# Substitutions in a nanobody designed against a Kocuria N-acetyltransferase

The target is an N-acetyltransferase from Kocuria.

Target sequence: MTQNPEISLQHNAERNAIELFDGDQKIGEVDYLEAHTPDGAAAWNMVHTGVRPQHRNRGLASQLVRFAMETAREHDRKVIPSCPYIQVWLRKNPDYQDLTS

Starting nanobody, numbered sequentially along the chain: QVQLVESGGGLVQPGGSLRLSCAASGFTVRSINMAWFRQAPGKEREGVSWLKRNLRFKTYVDSVKDRFTISRHNANNTVYLQMNMLKPEDTAIYYCAANEGPSFRTRQKAYDYWGQGTQVTVSS

Predicted starting complex, target first:
Amino acid sequence: MTQNPEISLQHNAERNAIELFDGDQKIGEVDYLEAHTPDGAAAWNMVHTGVRPQHRNRGLASQLVRFAMETAREHDRKVIPSCPYIQVWLRKNPDYQDLTS
Amino acid sequence: QVQLVESGGGLVQPGGSLRLSCAASGFTVRSINMAWFRQAPGKEREGVSWLKRNLRFKTYVDSVKDRFTISRHNANNTVYLQMNMLKPEDTAIYYCAANEGPSFRTRQKAYDYWGQGTQVTVSS
Repeated sequence: MTQNPEISLQHNAERNAIELFDGDQKIGEVDYLEAHTPDGAAAWNMVHTGVRPQHRNRGLASQLVRFAMETAREHDRKVIPSCPYIQVWLRKNPDYQDLTS
Repeated sequence: QVQLVESGGGLVQPGGSLRLSCAASGFTVRSINMAWFRQAPGKEREGVSWLKRNLRFKTYVDSVKDRFTISRHNANNTVYLQMNMLKPEDTAIYYCAANEGPSFRTRQKAYDYWGQGTQVTVSS
């Protein structure tokens, strides 16, 4: 059994990204574009999700996406899930589907 | 000045429940990152649960996932750790901790403010 790694998660608003670090090393991100829904609500179009291959276990990508969703919610943003990983993730996490409507 | 005071520890049978409280002063609990750490006899202190400031984002060490729930109650400026299905290996001193940084961090070194701890003992 492994303990949770030493991680950090941050919102880099200047780069339009949610960033995941292992210690000081950036190991993943969700990248978004500012957008609007058809009815005019502000949205983040989440276009990329990635975690480095050697770190792709213990649920880090899912934690990263969940953090990104909560960050969008705090900023009053809907989410446009252009990234295929996030589309799959949302089907498994229906509590966040309110952000896509 | 930030102060954290834990309470709610005690002796409980395996399978039982306890709710720990961390009463905070000097800030609002929404505006600071909060965490629970624990230290069993003869072991190093380990992280248990973390709550990101300003967000509903929270996470847990794998061994307590689905048994423990961290929550923030802004009205009484308190963070709780609901511990269900307790096991003897959960026996430890539990510490509430906080840090003011903008990032979500899980390492103990990132936490600047600490309570004095509350003992939880799970035993028949």

Every structure and binding outcome here is a computational prediction, not a measurement.

## 1. S103D

Binder Ser103, in CDR3, hydrogen-bonds to Gln10 on a target strand. Summary for S103D: a predicted setback relative to the parent sequence, meaning the best design so far. Aspartate rests against Gln10 without the hydrogen bond, probably paying to shed water for little return.

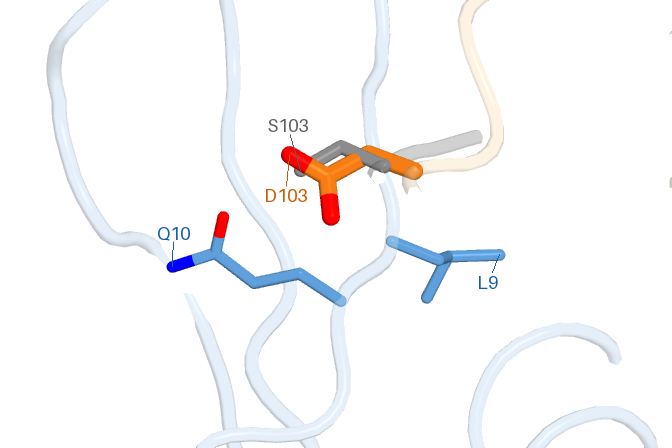
S103D beside target Leu9 and Gln10, with the old side chain gray, the new one orange and target residues blue. Throughout, dashed lines are the polar contacts of just the one model drawn; the discussion ignores those that don't recur across predictions.

## 2. F57I

Phe57, in the binder's CDR2, lies against target Leu9, Arg66 and Phe67, spanning a strand and a helix. Following F57I, predicted binding is sharply reduced. No reliable bound arrangement emerges. Isoleucine is also hydrophobic, so the ring's size and flat shape likely matter.

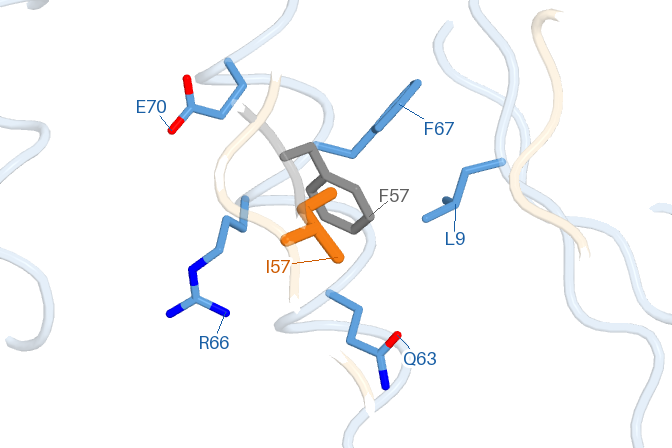
F57I with target Leu9, Gln63, Arg66, Phe67 and Glu70.

## 3. K58R

The backbone of binder Lys58, in CDR2, hydrogen-bonds to target Arg66. The K58R substitution is about neutral for predicted affinity, so the parent sequence stays. Both the backbone bond and the positive charge persist, which probably explains why little changes.

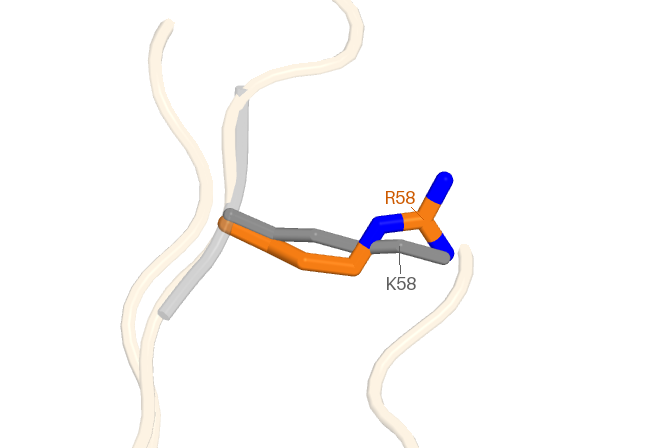
K58R, with no target residue near enough to be drawn.

## 4. L55G

Binder Leu55, in CDR2, sits against Phe67, Glu70 and Glu74 on the target helix. For L55G, the computed call is binding greatly weakened relative to the parent sequence. The variant cannot be placed on the target with confidence. Glycine presumably leaves the helix face uncovered and loosens the loop.

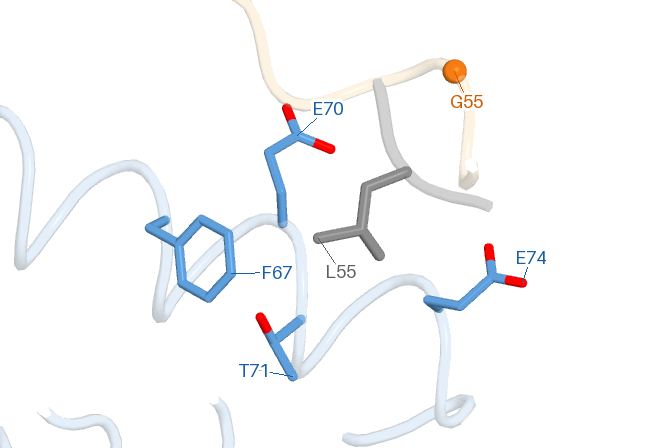
L55G laid onto the parent's pose, with target Phe67, Glu70, Thr71 and Glu74.

## 5. R105L

Binder Arg105, in CDR3, only grazes target Ile7 and Ser8. Note on R105L: it strongly weakens predicted affinity. No dependable complex forms, a result that such faint original contacts do not explain.

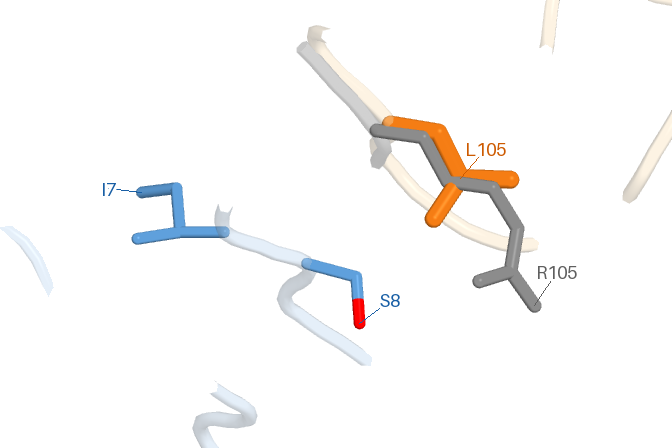
R105L laid onto the parent's pose, with target Ile7 and Ser8.

## 6. F104M

Binder Phe104, in CDR3, hydrogen-bonds backbone to backbone with target Leu9, while its ring meets Leu9 and Phe67. Summary for F104M: a large predicted setback. The binding mode becomes uncertain. Flexible methionine probably cannot replace a rigid ring against this hydrophobic patch.

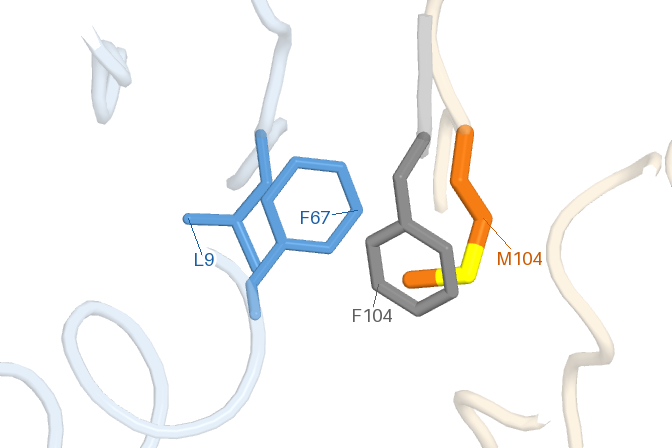
F104M with target Leu9 and Phe67.

## 7. R56P

Binder Arg56, in CDR2, forms a salt bridge with target Glu70 but also lies near the positive Arg73. Following R56P, modelled binding is greatly reduced. The nanobody finds no convincing placement. Proline removes the long, charged side chain and restricts the backbone, and either could be responsible.

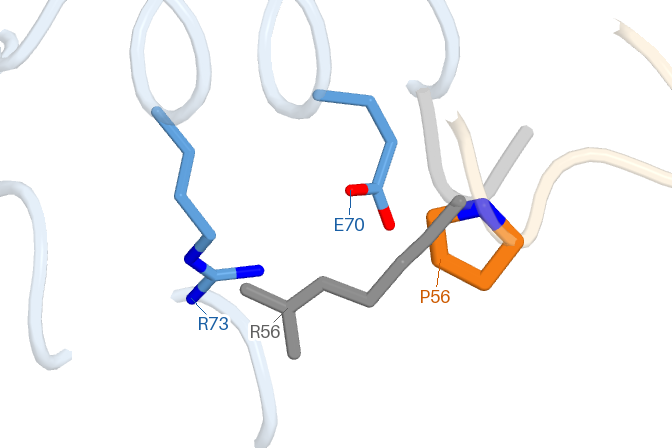
R56P with target Glu70 and Arg73.

## 8. R105F

This variant puts an aromatic ring in place of binder Arg105, which brushes target Ile7 and Ser8. The R105F substitution sharply reduces predicted affinity. As with leucine, no trustworthy complex results, so a larger hydrophobic group appears to be no remedy.

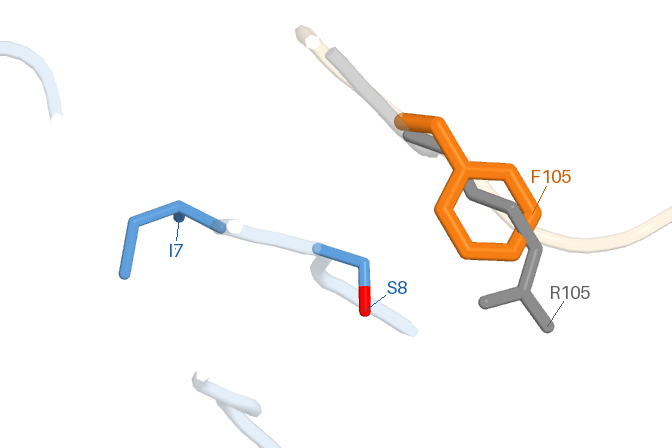
R105F with target Ile7 and Ser8.

## 9. R105Y

Tyrosine offers a ring with a polar hydroxyl where binder Arg105 skims target Ile7 and Ser8. For R105Y, the computed call is binding much weaker than the parent's. Placement is again unreliable. Arginine's charge or flexibility may matter, although the contacts do not show how.

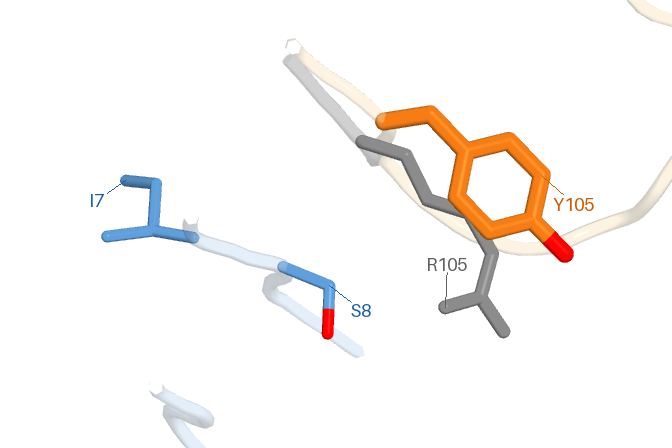
R105Y laid onto the parent's pose, with target Ile7 and Ser8.

## 10. K52F

Binder Lys52, in CDR2, leans on target Phe67. Note on K52F: it leaves predicted affinity about as is, and is not kept. The new ring also meets Phe67, but binder Leu55 loses its contact there, and binder Arg30 loses its salt bridge to target Glu74. These losses may cancel any benefit from aromatic packing.

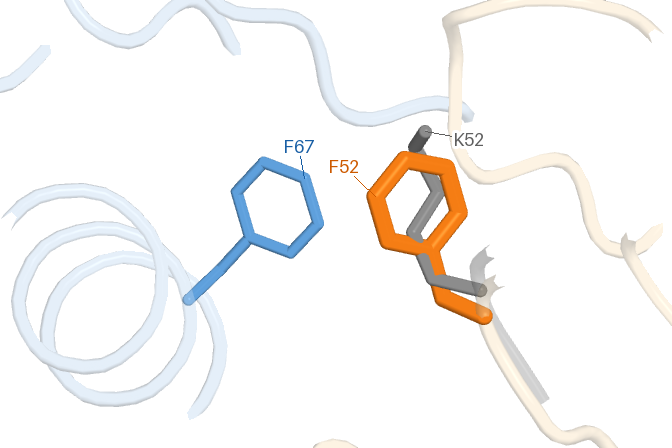
K52F with target Phe67.

## 11. K58D

This substitution reverses the charge of binder Lys58, whose backbone bonds to target Arg66. Summary for K58D: a predicted improvement, and the variant becomes the parent sequence. Asp58 keeps the backbone bond and adds a salt bridge to Arg66. Charge complementarity is the likely reason, consistent with arginine gaining nothing here.

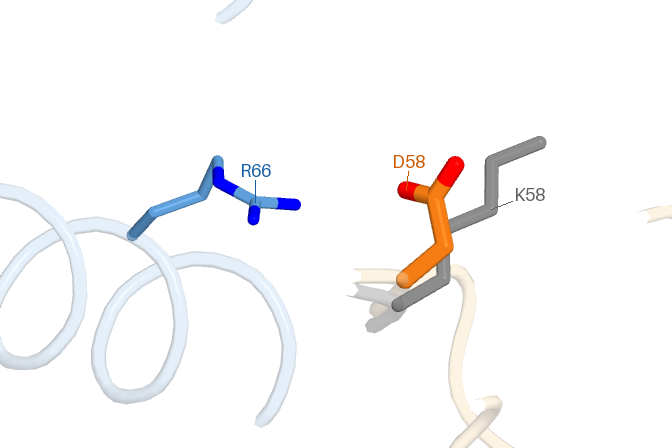
K58D with target Arg66.

## 12. R56I

In the new parent sequence, binder Arg56 remains near target Arg73, though its salt bridge to Glu70 is not evident. Following R56I, predicted binding is sharply reduced. Isoleucine makes only glancing contact with target Arg66 and Glu70. Together with proline, this suggests that arginine's reach and charge near Glu70 outweigh any repulsion from Arg73.

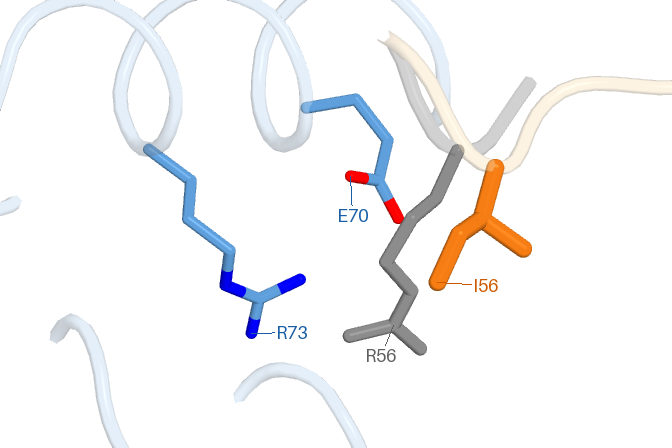
R56I with target Glu70 and Arg73.

## 13. S103W

Binder Ser103, hydrogen-bonded to target Gln10, is replaced by the largest aromatic residue. The S103W substitution greatly enhances predicted affinity and joins K58D in the parent sequence. Tryptophan spreads over target Ser8, Gln10 and Phe21, and binder Arg105 gains a hydrogen bond to Ser8. Broad coverage of the strand surface probably more than repays the lost serine bond, something small, charged aspartate could not do.

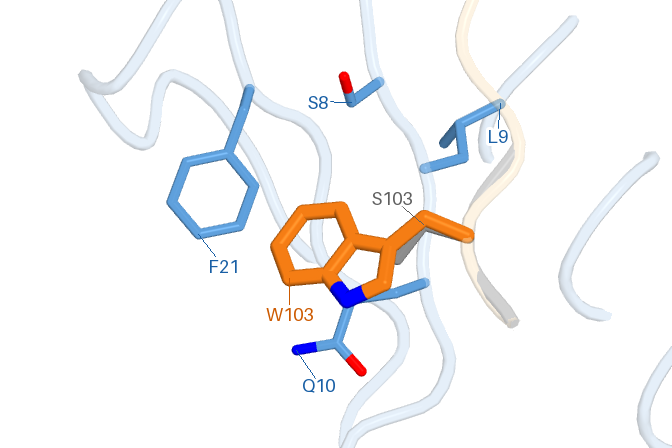
S103W with target Ser8, Leu9, Gln10 and Phe21.

## 14. T106L

Binder Thr106, in CDR3, hydrogen-bonds to the backbone of target Ile7 through both its own backbone and its hydroxyl. For T106L, the computed call is binding essentially unchanged, and the parent sequence stays. Leucine keeps the backbone pairing and contacts target Met1, Thr2, Pro5 and Ile7. Binder Trp50 also reaches Thr2, and binder Thr59 meets Met1 and Thr2. Packing against a possibly mobile chain end may only offset the lost hydroxyl bond.

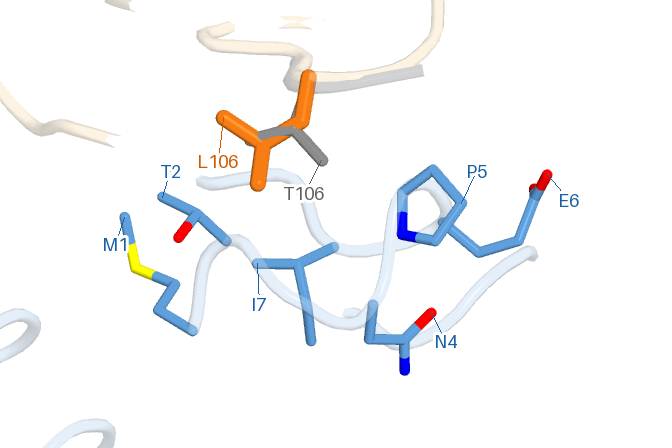
T106L with target Met1, Thr2, Asn4, Pro5, Glu6 and Ile7.

## 15. N54R

Binder Asn54, in CDR2, makes only marginal contact with Glu74 on the target helix. Note on N54R: it improves predicted affinity and is carried into the parent sequence. Arginine lies along Glu74 and forms a salt bridge with it, likely because it supplies the length and positive charge that asparagine lacks.

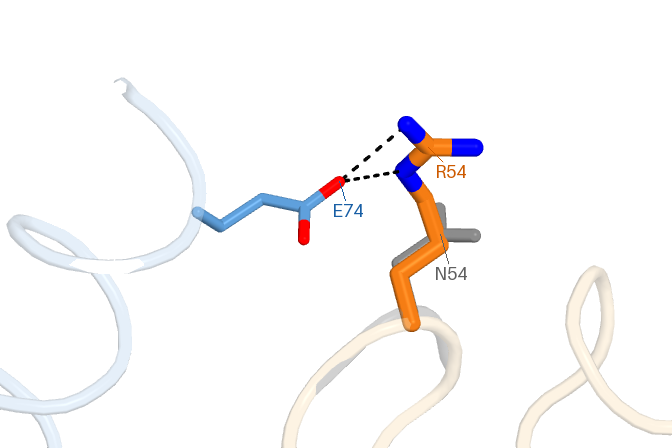
N54R with target Glu74.

## 16. F104G

Glycine removes the ring with which binder Phe104 covers target Leu9 and Phe67. Summary for F104G: a large predicted setback. No credible bound arrangement remains. Glycine could in principle still pair with the Leu9 backbone, so that bond alone seems insufficient.

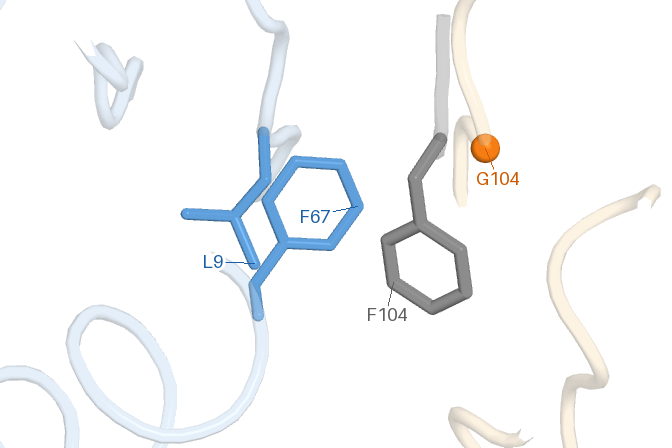
F104G with target Leu9 and Phe67.

## 17. F104T

Threonine places a short, branched side chain where binder Phe104 meets target Leu9 and Phe67. Following F104T, modelled binding is greatly reduced. The complex is again poorly defined. Threonine generally suits strands, so this result, like those for methionine and glycine, points to the missing ring.

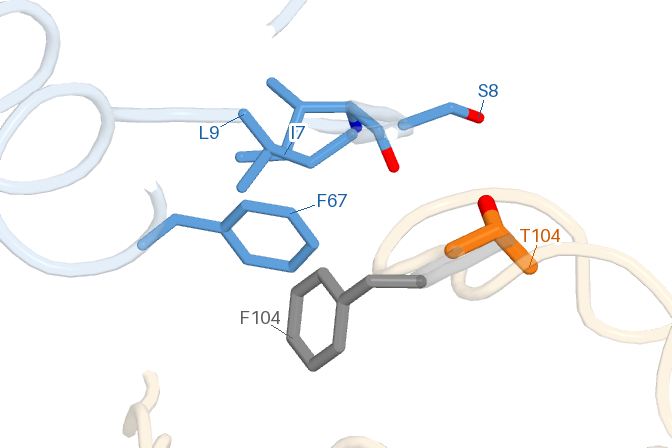
F104T laid onto the parent's pose, with target Ile7, Ser8, Leu9 and Phe67.

## 18. L55M

Binder Leu55 still covers target Phe67, Glu70 and Glu74. The L55M substitution is roughly neutral for predicted affinity and is not adopted. Methionine shifts the contacts to Glu70 and Thr71. Given the glycine result, this position seems to need nonpolar bulk against the helix, with some freedom of shape.

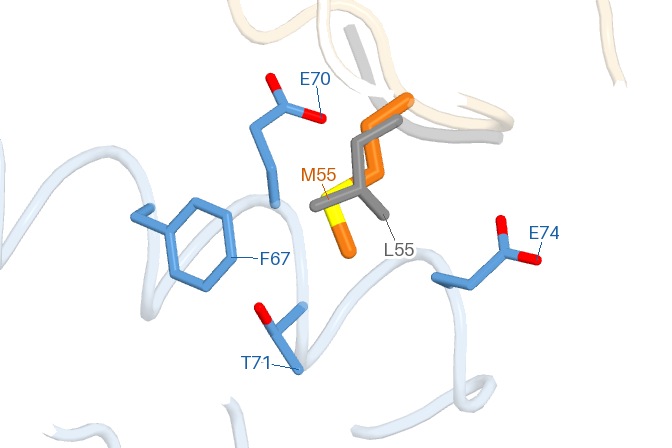
L55M with target Phe67, Glu70, Thr71 and Glu74.

## 19. R105L

Leucine is tried again at binder Arg105, which now hydrogen-bonds to target Ser8. For R105L, the computed call is binding greatly weakened relative to the parent sequence. This time a complex is modelled, with leucine against target Ile7 and paired with its backbone, but the Ser8 bond is gone. That loss may contribute, yet replacements also fared badly before the bond appeared, so the contacts are an incomplete explanation.

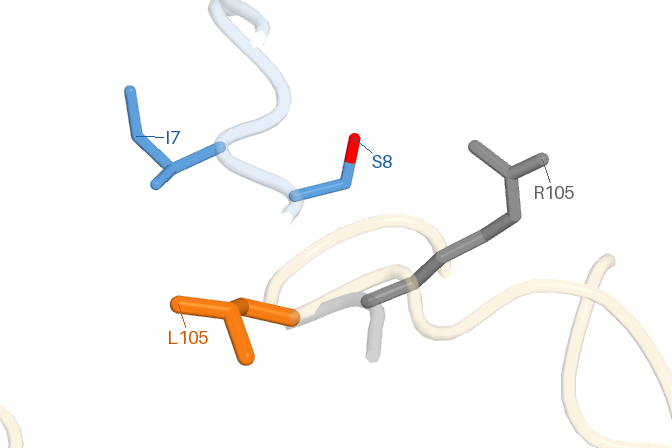
R105L with target Ile7 and Ser8.

## The resulting design

The best design overall carries N54R, K58D and S103W. It is predicted to bind far better than the starting nanobody, with a confidently modelled interface.

Final sequence: QVQLVESGGGLVQPGGSLRLSCAASGFTVRSINMAWFRQAPGKEREGVSWLKRRLRFDTYVDSVKDRFTISRHNANNTVYLQMNMLKPEDTAIYYCAANEGPWFRTRQKAYDYWGQGTQVTVSS

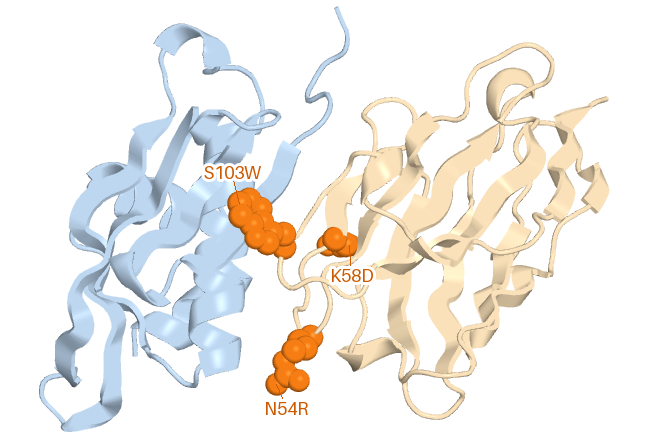
The whole final complex, with the target pale blue, the binder pale orange and side chains that differ from the start as orange spheres.

## What this target wants from a binder

The predictions favor aromatic rings at binder positions 57 and 104, both covering target Leu9 and Phe67, with nonpolar bulk such as leucine or methionine at 55 against the helix. CDR3 follows the target strand, pairing its backbone with Leu9 and Ile7 through positions 104 and 106. Tryptophan at 103 extends coverage across target Ser8, Gln10 and Phe21 and gives the largest predicted gain.

Around this core, the predictions favor complementary charges: binder Asp58 for target Arg66, Arg54 for Glu74 and Arg56 for Glu70. Binder Arg30 and Arg107 also form salt bridges, with target Glu74 and Glu6 respectively, though neither position is varied here.

The changes to avoid, by these predictions, are smaller or nonaromatic residues at 57 and 104, glycine at 55, aspartate at 103, and uncharged, hydrophobic replacements for Arg56 or Arg105. Arg105 shows that a residue with little visible contact can still be hard to replace. Extra hydrophobic bulk at 52 or 106 brings no clear predicted benefit.